User: How does this nanobody sit on human galectin-12?

Target: MSQPSGGRAPGTRIYSWSCPTVMSPGEKLDPIPDSFILQPPVFHPVVPYVTTIFGGLHAGKMVMLQGVVPLDAHRFQVDFQCGCSLCPRPDIAFHFNPRFHTTKPHVICNTLHGGRWQREARWPHLALRRGSSFLILFLFGNEEVKVSVNGQHFLHFRYRLPLSHVDTLGIFGDILVEAVGFLNINPFVEGSREYPAGHPFLLMSPRLEVPCSHALPQGLSPGQVIIVRGLVLQEPKHFTVSLRDQAAHAPVTLRASFADRTLAWISRWGQKKLISAPFLFYPQRFFEVLLLFQEGGLKLALNGQGLGATSMNQQALEQLRELRISGSVQLYCVHS

Starting nanobody: QVQLQESGGGLVQPGGSLRLSCAASGFTFSEYSMYWVRQAPEKGLEWVSDIYSSGSDTYYKDSVKGRFTVSRDNAKNTLYLQMNSLKPEDAAQYYCARDSYEYPSGTKWFDPRGQGTQVTVSS

Co-folded model of the target and the binder:
């Protein structure tokens, strides 16, 4: 089934000027800390598009933009803003403005502070042309944002306004947007402010069914990270992430149970070990589970925060052959 | 208030030269890219050239490349366009414009504020 222009991602409705911060009256959930809020991707938004960045920006956040430059494009812009006001205009901490009116496409970057544009910065040699598809990734570090285009580093821009004041994304101009993603860096890689390998979000093809089985033909090695991104359903009961061997035994299972709001490791023999952490799964909210494989076991990160570990010997890790996700979720990404 | 005043136009023969000037005030000239655009009778605004805020980089429409040279003097808040080897198709009202840094829709990404200066090329 093709996605028509103007189509909406399942379970998500985002208006171009809306800043939804209030839970529905029918939802009886404890508030979660802002640092654990993970924003779902948006598919095929209509430009101009303005949306809240859930929890605002911090170092370690990433924004992904996938789309196409129209054949007659002059320019488009991506603005990282301090607020969503129309009048007066919000401060813009980082204005990213690709230009196509010349035979040598380039980018102009700037900051808008107090209604006044500051000193522009120019970045030549944009490897993006009218008619091209693109993947642009904005990686927010401690002192600067780095931008890649189609997997290659393109520019950096040192902050002139505090990153912590940025809470709004705006996209304007001559651009066809296929997807906007809101990501966190891998917390297990010490000191890493590098771009992630590969495509950070699944396109809506191939389709991910639940239960989802993902083959691990060579098992797992130290340093590998499994990534599971999805959306909790409306009335969830539980979901699991299981790692299974050739005999279909599950030596380790991560289980989220909504009735008692627990997250636990389940051993091959059914032993349950609770993970001492806030329960960060909510109906209709986006989640990210990272499992890092290391000598002696697995480490868990949830919504960008390292939470716990479980022991498992190296030989058992190498005998795993299947990752299986089941239960009350919809999946957007399963990567190994 | 942003003010831009163009001068230096006139009547020239084909192959002749003119030097246009644009005096700027009401903003920090050295912080903005600047544009030359032109409008022939019954036509829309057409981009001709632009220059980066420092003056270090210049861009030209293909039809004027090699014939026109854009420059700026940031100490005098003045933008220039040297036009050599003028052709009848270069005849137009010429405007300077400041970069708007706004999302574009057609020709609105220019911010012309002046009356322009007429360039006429006739044999």
């Amino acid at each position: 089934m093709s996605q028509p222009s103007g189509g909406r991602a399942p379970g998500t409705r985002i208006y171009s000027w809306s800043c939804p911060t209030v839970m529905s009256p029918g939802e009886k959930l404890d508030p979660i800390p802002d640092s654990f809020i993970l924003q779902p991707p948006v598919f095929h938004p209509v430009v101009p598009y303005v949306t809240t960045i859930f929890g605002g920006l911090h170092a370690g956040k990433m924004v992904m933009l996938q789309g196409v430059v129209p054949l007659d494009a002059h320019r488009f812009q991506v603005d990282f803003q301090c607020g969503c006001s129309l009048c007066p205009r919000p401060d813009i901490a980082f204005h990213f403005n690709p230009r196509f009116h010349t035979t040598k496409p380039h980018v102009i970057c700037n900051t808008l502070h107090g209604g006044r544009w500051q000193r522009e910065a120019r970045w030549p040699h944009l490897a993006l042309r009218r008619g091209s598809s693109f993947l642009i990734l904005f990686l927010f570090g401690n002192e600067e944002v780095k931008v890649s285009v189609n997997g290659q580093h393109f520019l950096h821009f040192r902050y002139r306004l505090p990153l912590s004041h940025v809470d709004t994304l705006g996209i304007f101009g001559d651009i066809l947007v296929e997807a906007v993603g809101f990501l966190n860096i891998n917390p297990f890689v010490e000191g890493s402010r590098e771009y992630p390998a590969g495509h950070p979000f699944l396109l809506m093809s191939p389709r991910l069914e639940v239960p989802c089985s993902h083959a691990l033909p060579q098992g797992l090695s130290p340093g590998q990270v499994i990534i599971v991104r999805g959306l909790v359903l409306q009335e969830p009961k539980h979901f699991t992430v299981s790692l299974r061997d050739q005999a279909a035994h599950a030596p380790v299972t991560l289980r989220a149970s909504f009735a008692d709001r627990t997250l636990a490791w389940i051993s091959r023999w059914g032993q349950k070990k609770l993970i001492s952490a806030p329960f960060l799964f909510y109906p209709q909210r986006f989640f990210e589970v990272l499992l890092l494989f290391q000598e002696g076991g697995l480490k868990l990160a949830l919504n960008g925060q390292g939470l716990g570990a479980t022991s498992m010997n190296q030989q058992a890790l190498e005998q795993l052959r299947e990752l299986r996700i089941s239960g009350s979720v919809q999946l957007y990404c399963v990567h190994s | 208030q942003v003010q831009l005043q163009e001068s230096g136009g006139g009547l020239v023969q084909p192959g002749g030269s003119l030097r246009l000037s644009c005096a700027a005030s009401g903003f920090t000239f050295s912080e903005y890219s600047m544009y030359w655009v032109r409008q022939a009778p019954e036509k829309g605004l057409e981009w001709v050239s632009d220059i980066y805020s420092s003056g270090s980089d210049t861009y030209y429409k293909d039809s004027v490349k090699g014939r026109f040279t854009v420059s700026r003097d940031n100490a005098k808040n003045t933008l220039y366009l040297q036009m050599n080897s003028l052709k009848p198709e270069d005849a137009a009202q010429y405007y300077c414009a400041r970069d708007s840094y706004e999302y574009p829709s057609g020709t609105k990404w220019f911010d012309p504020r002046g009356q322009g200066t007429q360039v006429t090329v006739s044999s």

Reply: Its CDR1 and CDR2 loops meet the target around Glu120, while CDR3 reaches toward the target's Arg75, Arg89 and Trp117. Numbering is sequential along each chain. All structures and outcomes here are computed predictions, plausible but never measured.

User: What about mutating the binder's tyrosine 101 to threonine, proline 104 to asparagine and tryptophan 109 to aspartate?

Reply: Tyr101 touches target Ile108, Trp117 and Glu120, while Pro104 and Trp109 lean on target Arg75. The mutant badly underperforms in silico and finds no reliable pose, possibly through losing aromatic packing.

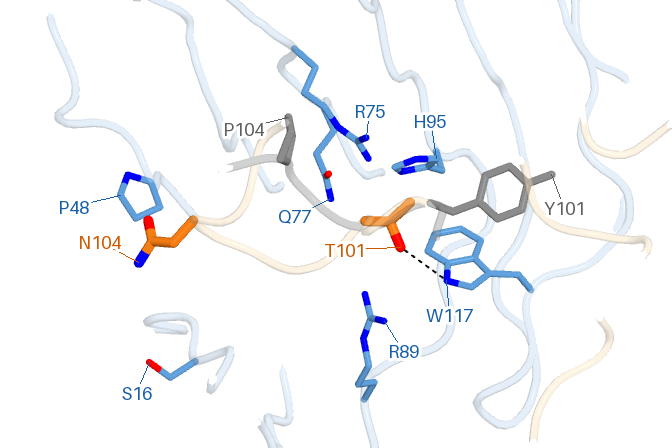
Tyrosine 101 to threonine and proline 104 to asparagine, old side chains gray and new orange, with target residues including Arg75 and Trp117 blue. Each close-up shows one of several predicted models, with close polar atoms joined by dashes; the text follows the consensus of the predictions, so the two can differ.

User: And tyrosine 59 to histidine with glutamate 102 to glutamine?

Reply: Tyr59 contacts target Thr102, His106 and Arg122, and Glu102 salt-bridges target Arg89. Predicted binding is far weaker than the starting design's, with no dependable placement. The shorter ring, the lost charge or both may be responsible.

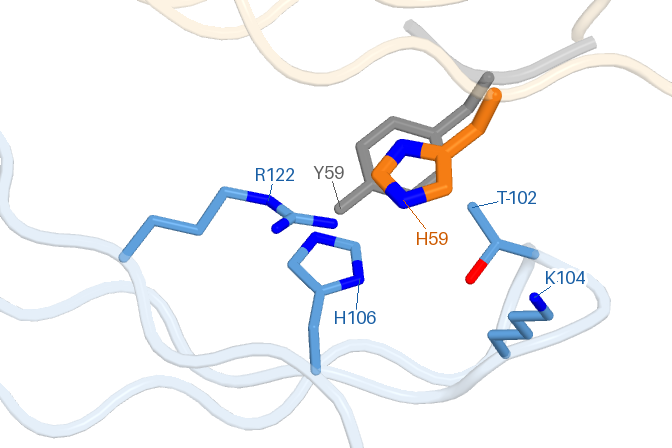
Tyrosine 59 to histidine beside target Thr102, His106 and Arg122.

User: What of proline 104 to threonine, serine 105 to proline and proline 112 to tyrosine?

Reply: Only Pro104 has a steady partner, target Arg75. This mutant outperforms the start in silico and becomes the incumbent, the design carried forward. None of the new residues holds the target, but binder Tyr101 gains a backbone hydrogen bond to target His95, and Glu102 settles against target Trp117. Relocating prolines may reshape CDR3.

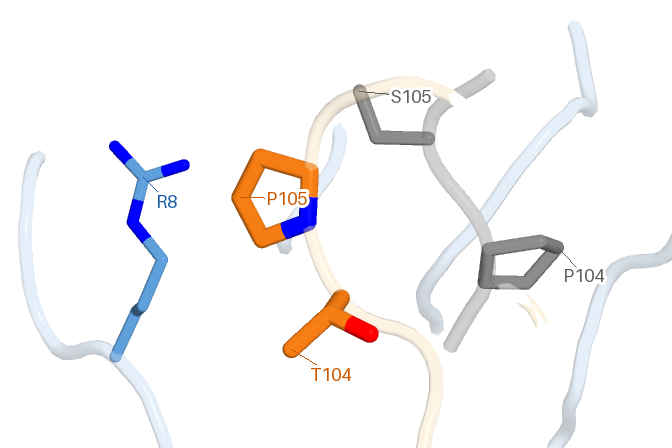
Proline 104 to threonine and serine 105 to proline near target Arg8, with the old binder overlaid on the new pose.

User: How about tyrosine 35 to glutamate, tyrosine 59 to glutamine and serine 100 to aspartate?

Reply: Tyr35 hydrogen-bonds target Arg75 and Arg99, Tyr59 lies against target Thr102, His106 and Arg122, and Ser100's backbone bonds target Arg75. Predicted binding is much weaker. Glu35 and Asp100 pair with target Arg99 and Arg13 respectively, and Gln59 bonds target Thr102 and His106, but binder Ser53 loses its hydrogen bonds to target Glu120. The new polar contacts apparently cannot replace what is lost.

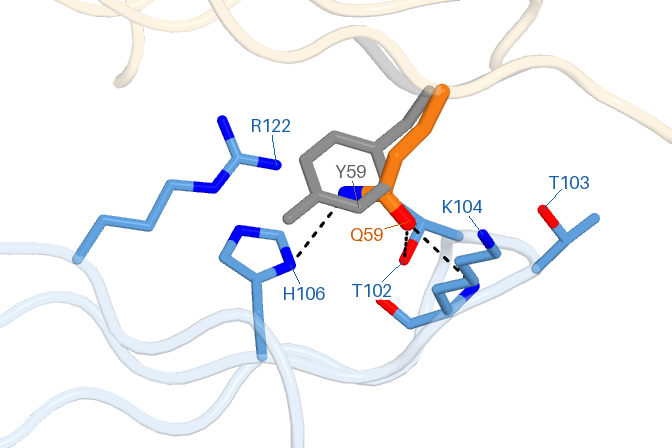
Tyrosine 59 to glutamine among target Thr102, Lys104, His106 and Arg122.

User: And glutamate 102 to asparagine with aspartate 111 to histidine?

Reply: Glu102 touches target Arg89 and Trp117; Asp111 has no stable partner. The mutant underperforms the incumbent in silico. Asn102 hydrogen-bonds target Arg89 and Arg75, while His111 stays free. Losing the salt bridge to Arg89 is a plausible cause.

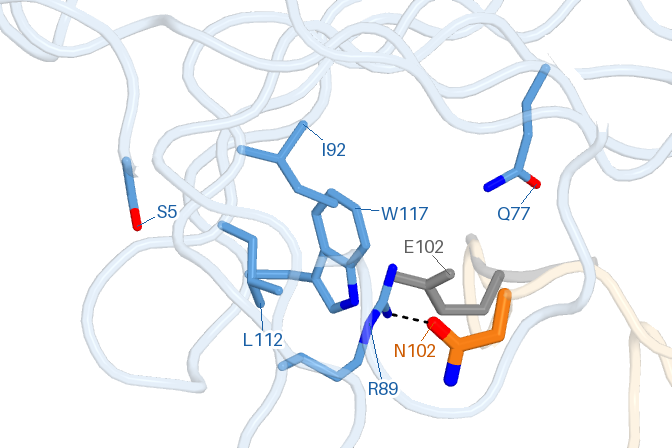
Glutamate 102 to asparagine near target Arg89 and Trp117.

User: What about threonine 104 to tyrosine, threonine 107 to lysine and lysine 108 to glutamate?

Reply: None of the three steadily touches the target. Predicted binding is stronger, making this the incumbent. The replacements also lack steady contacts, so they offer no direct explanation. Elsewhere, binder Glu31 gains a salt bridge to target Arg119, and Tyr52 reaches target Ile108.

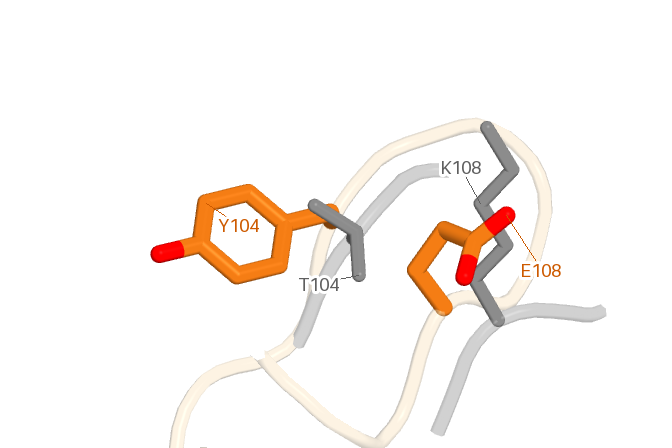
Lysine 108 to glutamate and threonine 104 to tyrosine, with no target residue near enough to draw.

User: What happens with tyrosine 52 to lysine, aspartate 99 to lysine, glutamate 102 to glutamine and tyrosine 103 to histidine?

Reply: Tyr52 lies on target Ile108, Glu120 and Arg122, the acids pair with target Arg75, Arg99 and Arg89, and Tyr103 meets target Gln77 and Gly173. In silico, the mutant underperforms by a wide margin, and its pose is uncertain. Removing acids and adding lysines probably suits this arginine-rich surface poorly.

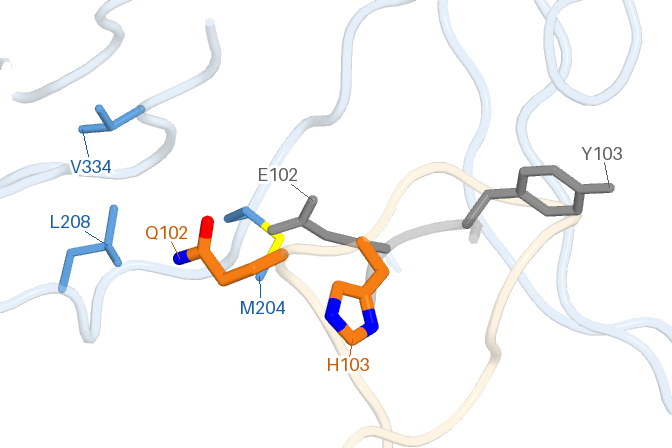
Glutamate 102 to glutamine and tyrosine 103 to histidine near target Met204, Leu208 and Val334, with the old binder overlaid on the new pose.

User: And tyrosine 52 to tryptophan with lysine 107 to threonine?

Reply: Besides packing, Tyr52 hydrogen-bonds the target backbone at Glu120 and Arg122; Lys107 has no regular partner. Predicted binding is far weaker. Trp52 rests against target His106, Arg122 and Pro124 without those bonds, and Thr107 remains unengaged. The site may need tyrosine's size and hydroxyl.

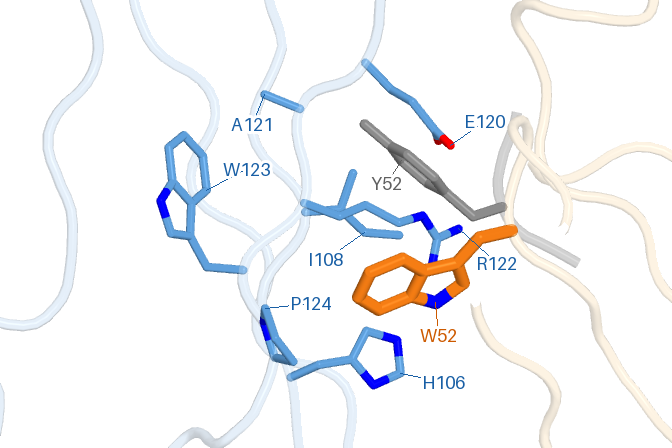
Tyrosine 52 to tryptophan among target His106, Glu120, Arg122 and Pro124.

User: What about tyrosine 103 to tryptophan, again with lysine 107 to threonine?

Reply: Tyr103 touches target Gly173 and bonds target Gln77 through its own backbone; Lys107 is free. This mutant probably underperforms in silico. Trp103 covers target Phe172 and Gly173 but lacks the Gln77 bond, perhaps an unfavorable trade.

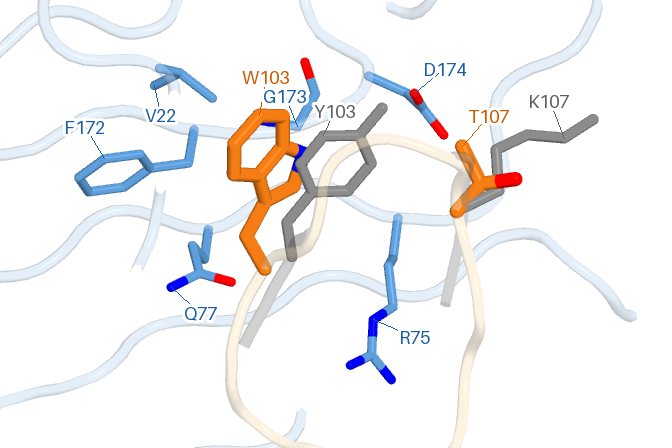
Tyrosine 103 to tryptophan and lysine 107 to threonine, with target Gln77, Phe172 and Gly173.

User: How about serine 30 to aspartate, lysine 107 to threonine, glutamate 108 to asparagine and tyrosine 112 to valine?

Reply: Ser30 grazes target Arg119, and the others make no lasting contact. Predicted binding is slightly stronger, so this becomes the incumbent. Only Asp30 engages, forming a salt bridge and backbone hydrogen bond with target Arg119. That pairing may help, though its effect is not isolated.

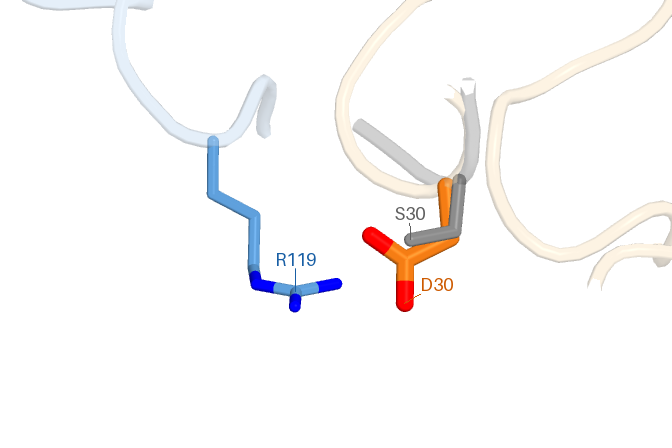
Serine 30 to aspartate beside target Arg119.

User: And glutamate 31 to aspartate with serine 100 to alanine?

Reply: Glu31 pairs with target Arg119, and Ser100 bonds target Arg75 and Trp117. Predicted binding is about the same, and the incumbent stays. Asp31 keeps the bridge and adds a backbone bond to target Glu120, but Ala100 only brushes its neighbors and binder Asp30 loses its bridge. Gains and losses may cancel.

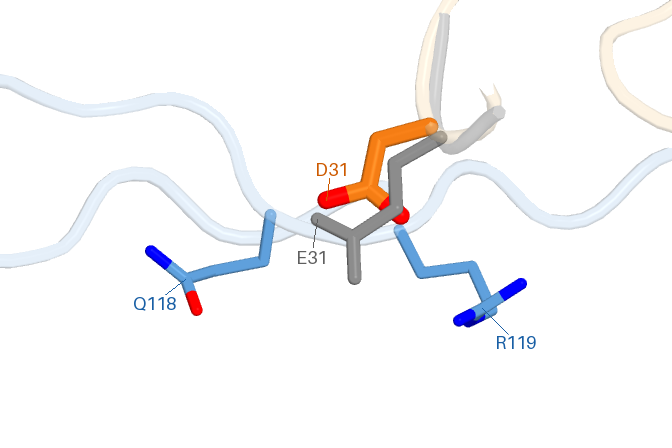
Glutamate 31 to aspartate beside target Gln118 and Arg119.

User: What if glutamate 31 to aspartate comes with tyrosine 104 to histidine?

Reply: Glu31 holds target Arg119, while Tyr104 skims target Arg89. The mutant roughly ties in silico and is not kept. The pose shifts, His104 has no steady partner, and Asp31 again adds the backbone bond while Asp30's bridge disappears, suggesting a similar exchange.

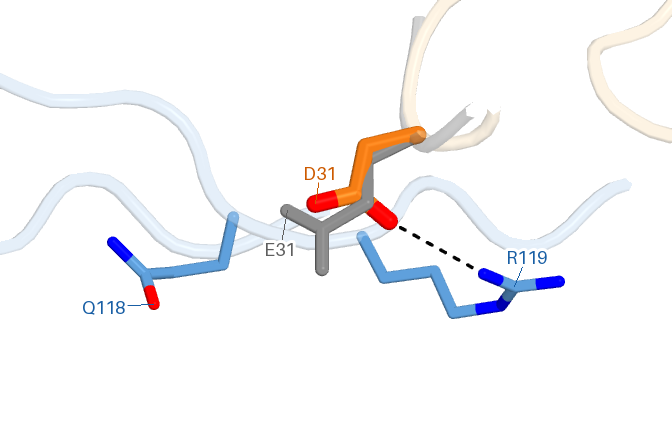
Glutamate 31 to aspartate, with target Gln118 and Arg119.

User: And glutamate 31 to aspartate, serine 33 to threonine and glutamate 102 to aspartate?

Reply: These residues engage target Arg119, Glu120 and Arg89, respectively. Predicted binding is essentially unchanged, leaving the incumbent in place. Despite a shifted pose, each replacement keeps that partner, probably because its charge or hydroxyl survives.

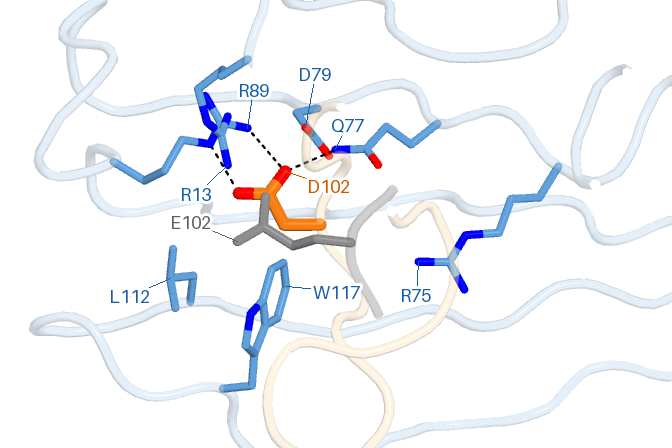
Glutamate 102 to aspartate among target Gln77, Asp79, Arg89 and Trp117.

User: What of threonine 28 to glutamate with asparagine 108 to glutamate?

Reply: Neither residue has a consistent target contact. The mutant comes out about level in silico, so the incumbent remains. Glu28 just reaches target Arg116 and Glu108 stays free, so the added charges may be too peripheral to matter.

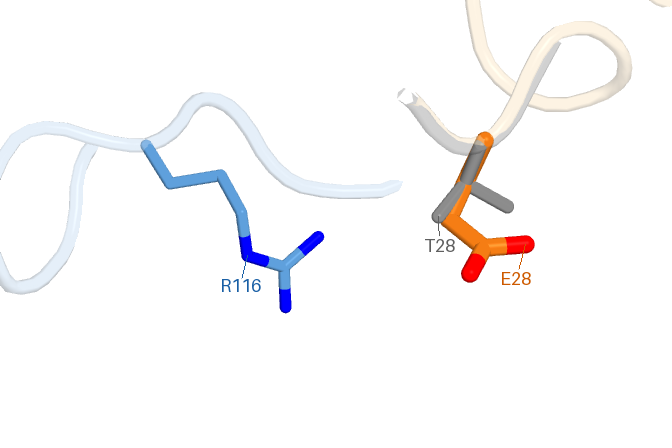
Threonine 28 to glutamate near target Arg116.

User: Which design is best overall?

Reply: The incumbent that introduces Asp30, with far stronger predicted binding than the start. It carries serine 30 to aspartate, proline 104 to tyrosine, serine 105 to proline, lysine 108 to asparagine and proline 112 to valine.

Its sequence: QVQLQESGGGLVQPGGSLRLSCAASGFTFDEYSMYWVRQAPEKGLEWVSDIYSSGSDTYYKDSVKGRFTVSRDNAKNTLYLQMNSLKPEDAAQYYCARDSYEYYPGTNWFDVRGQGTQVTVSS

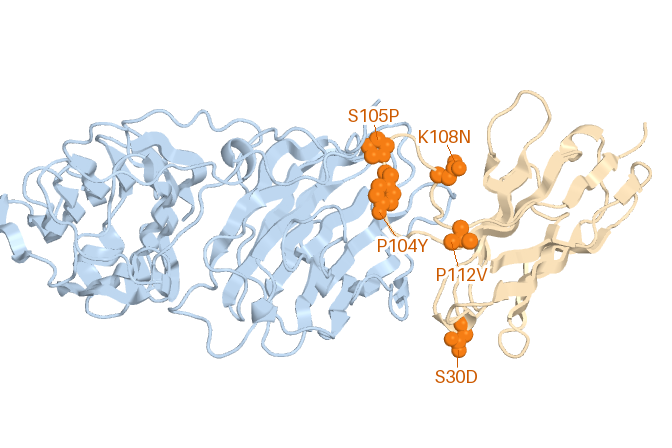
The whole final complex, target pale blue and binder pale orange, with side chains that differ from the start as orange spheres.

User: What does this target want from a binder?

Reply: The predictions favor acids facing the target's arginines: binder Asp30 and Glu31 at Arg119, Asp57 at Arg122, Asp99 at Arg75 and Arg99, and Glu102 at Arg89. Either acid appears acceptable at binder positions 31 and 102. Small hydroxyl side chains at 33 and 53 suit target Glu120.

They also favor keeping the binder's aromatics: tyrosines 35, 52, 59, 101 and 103 for hydrogen bonding or packing, and Trp109 against target Arg75. The room for change lies mainly at CDR3 positions 104, 105, 107, 108 and 112, which may act through loop shape.

The predictions argue against neutralizing or reversing the central acids, shrinking the contacting aromatics, or placing tryptophan at 52 and probably 103. Every mutant combines mutations, so these single-position preferences remain inferences.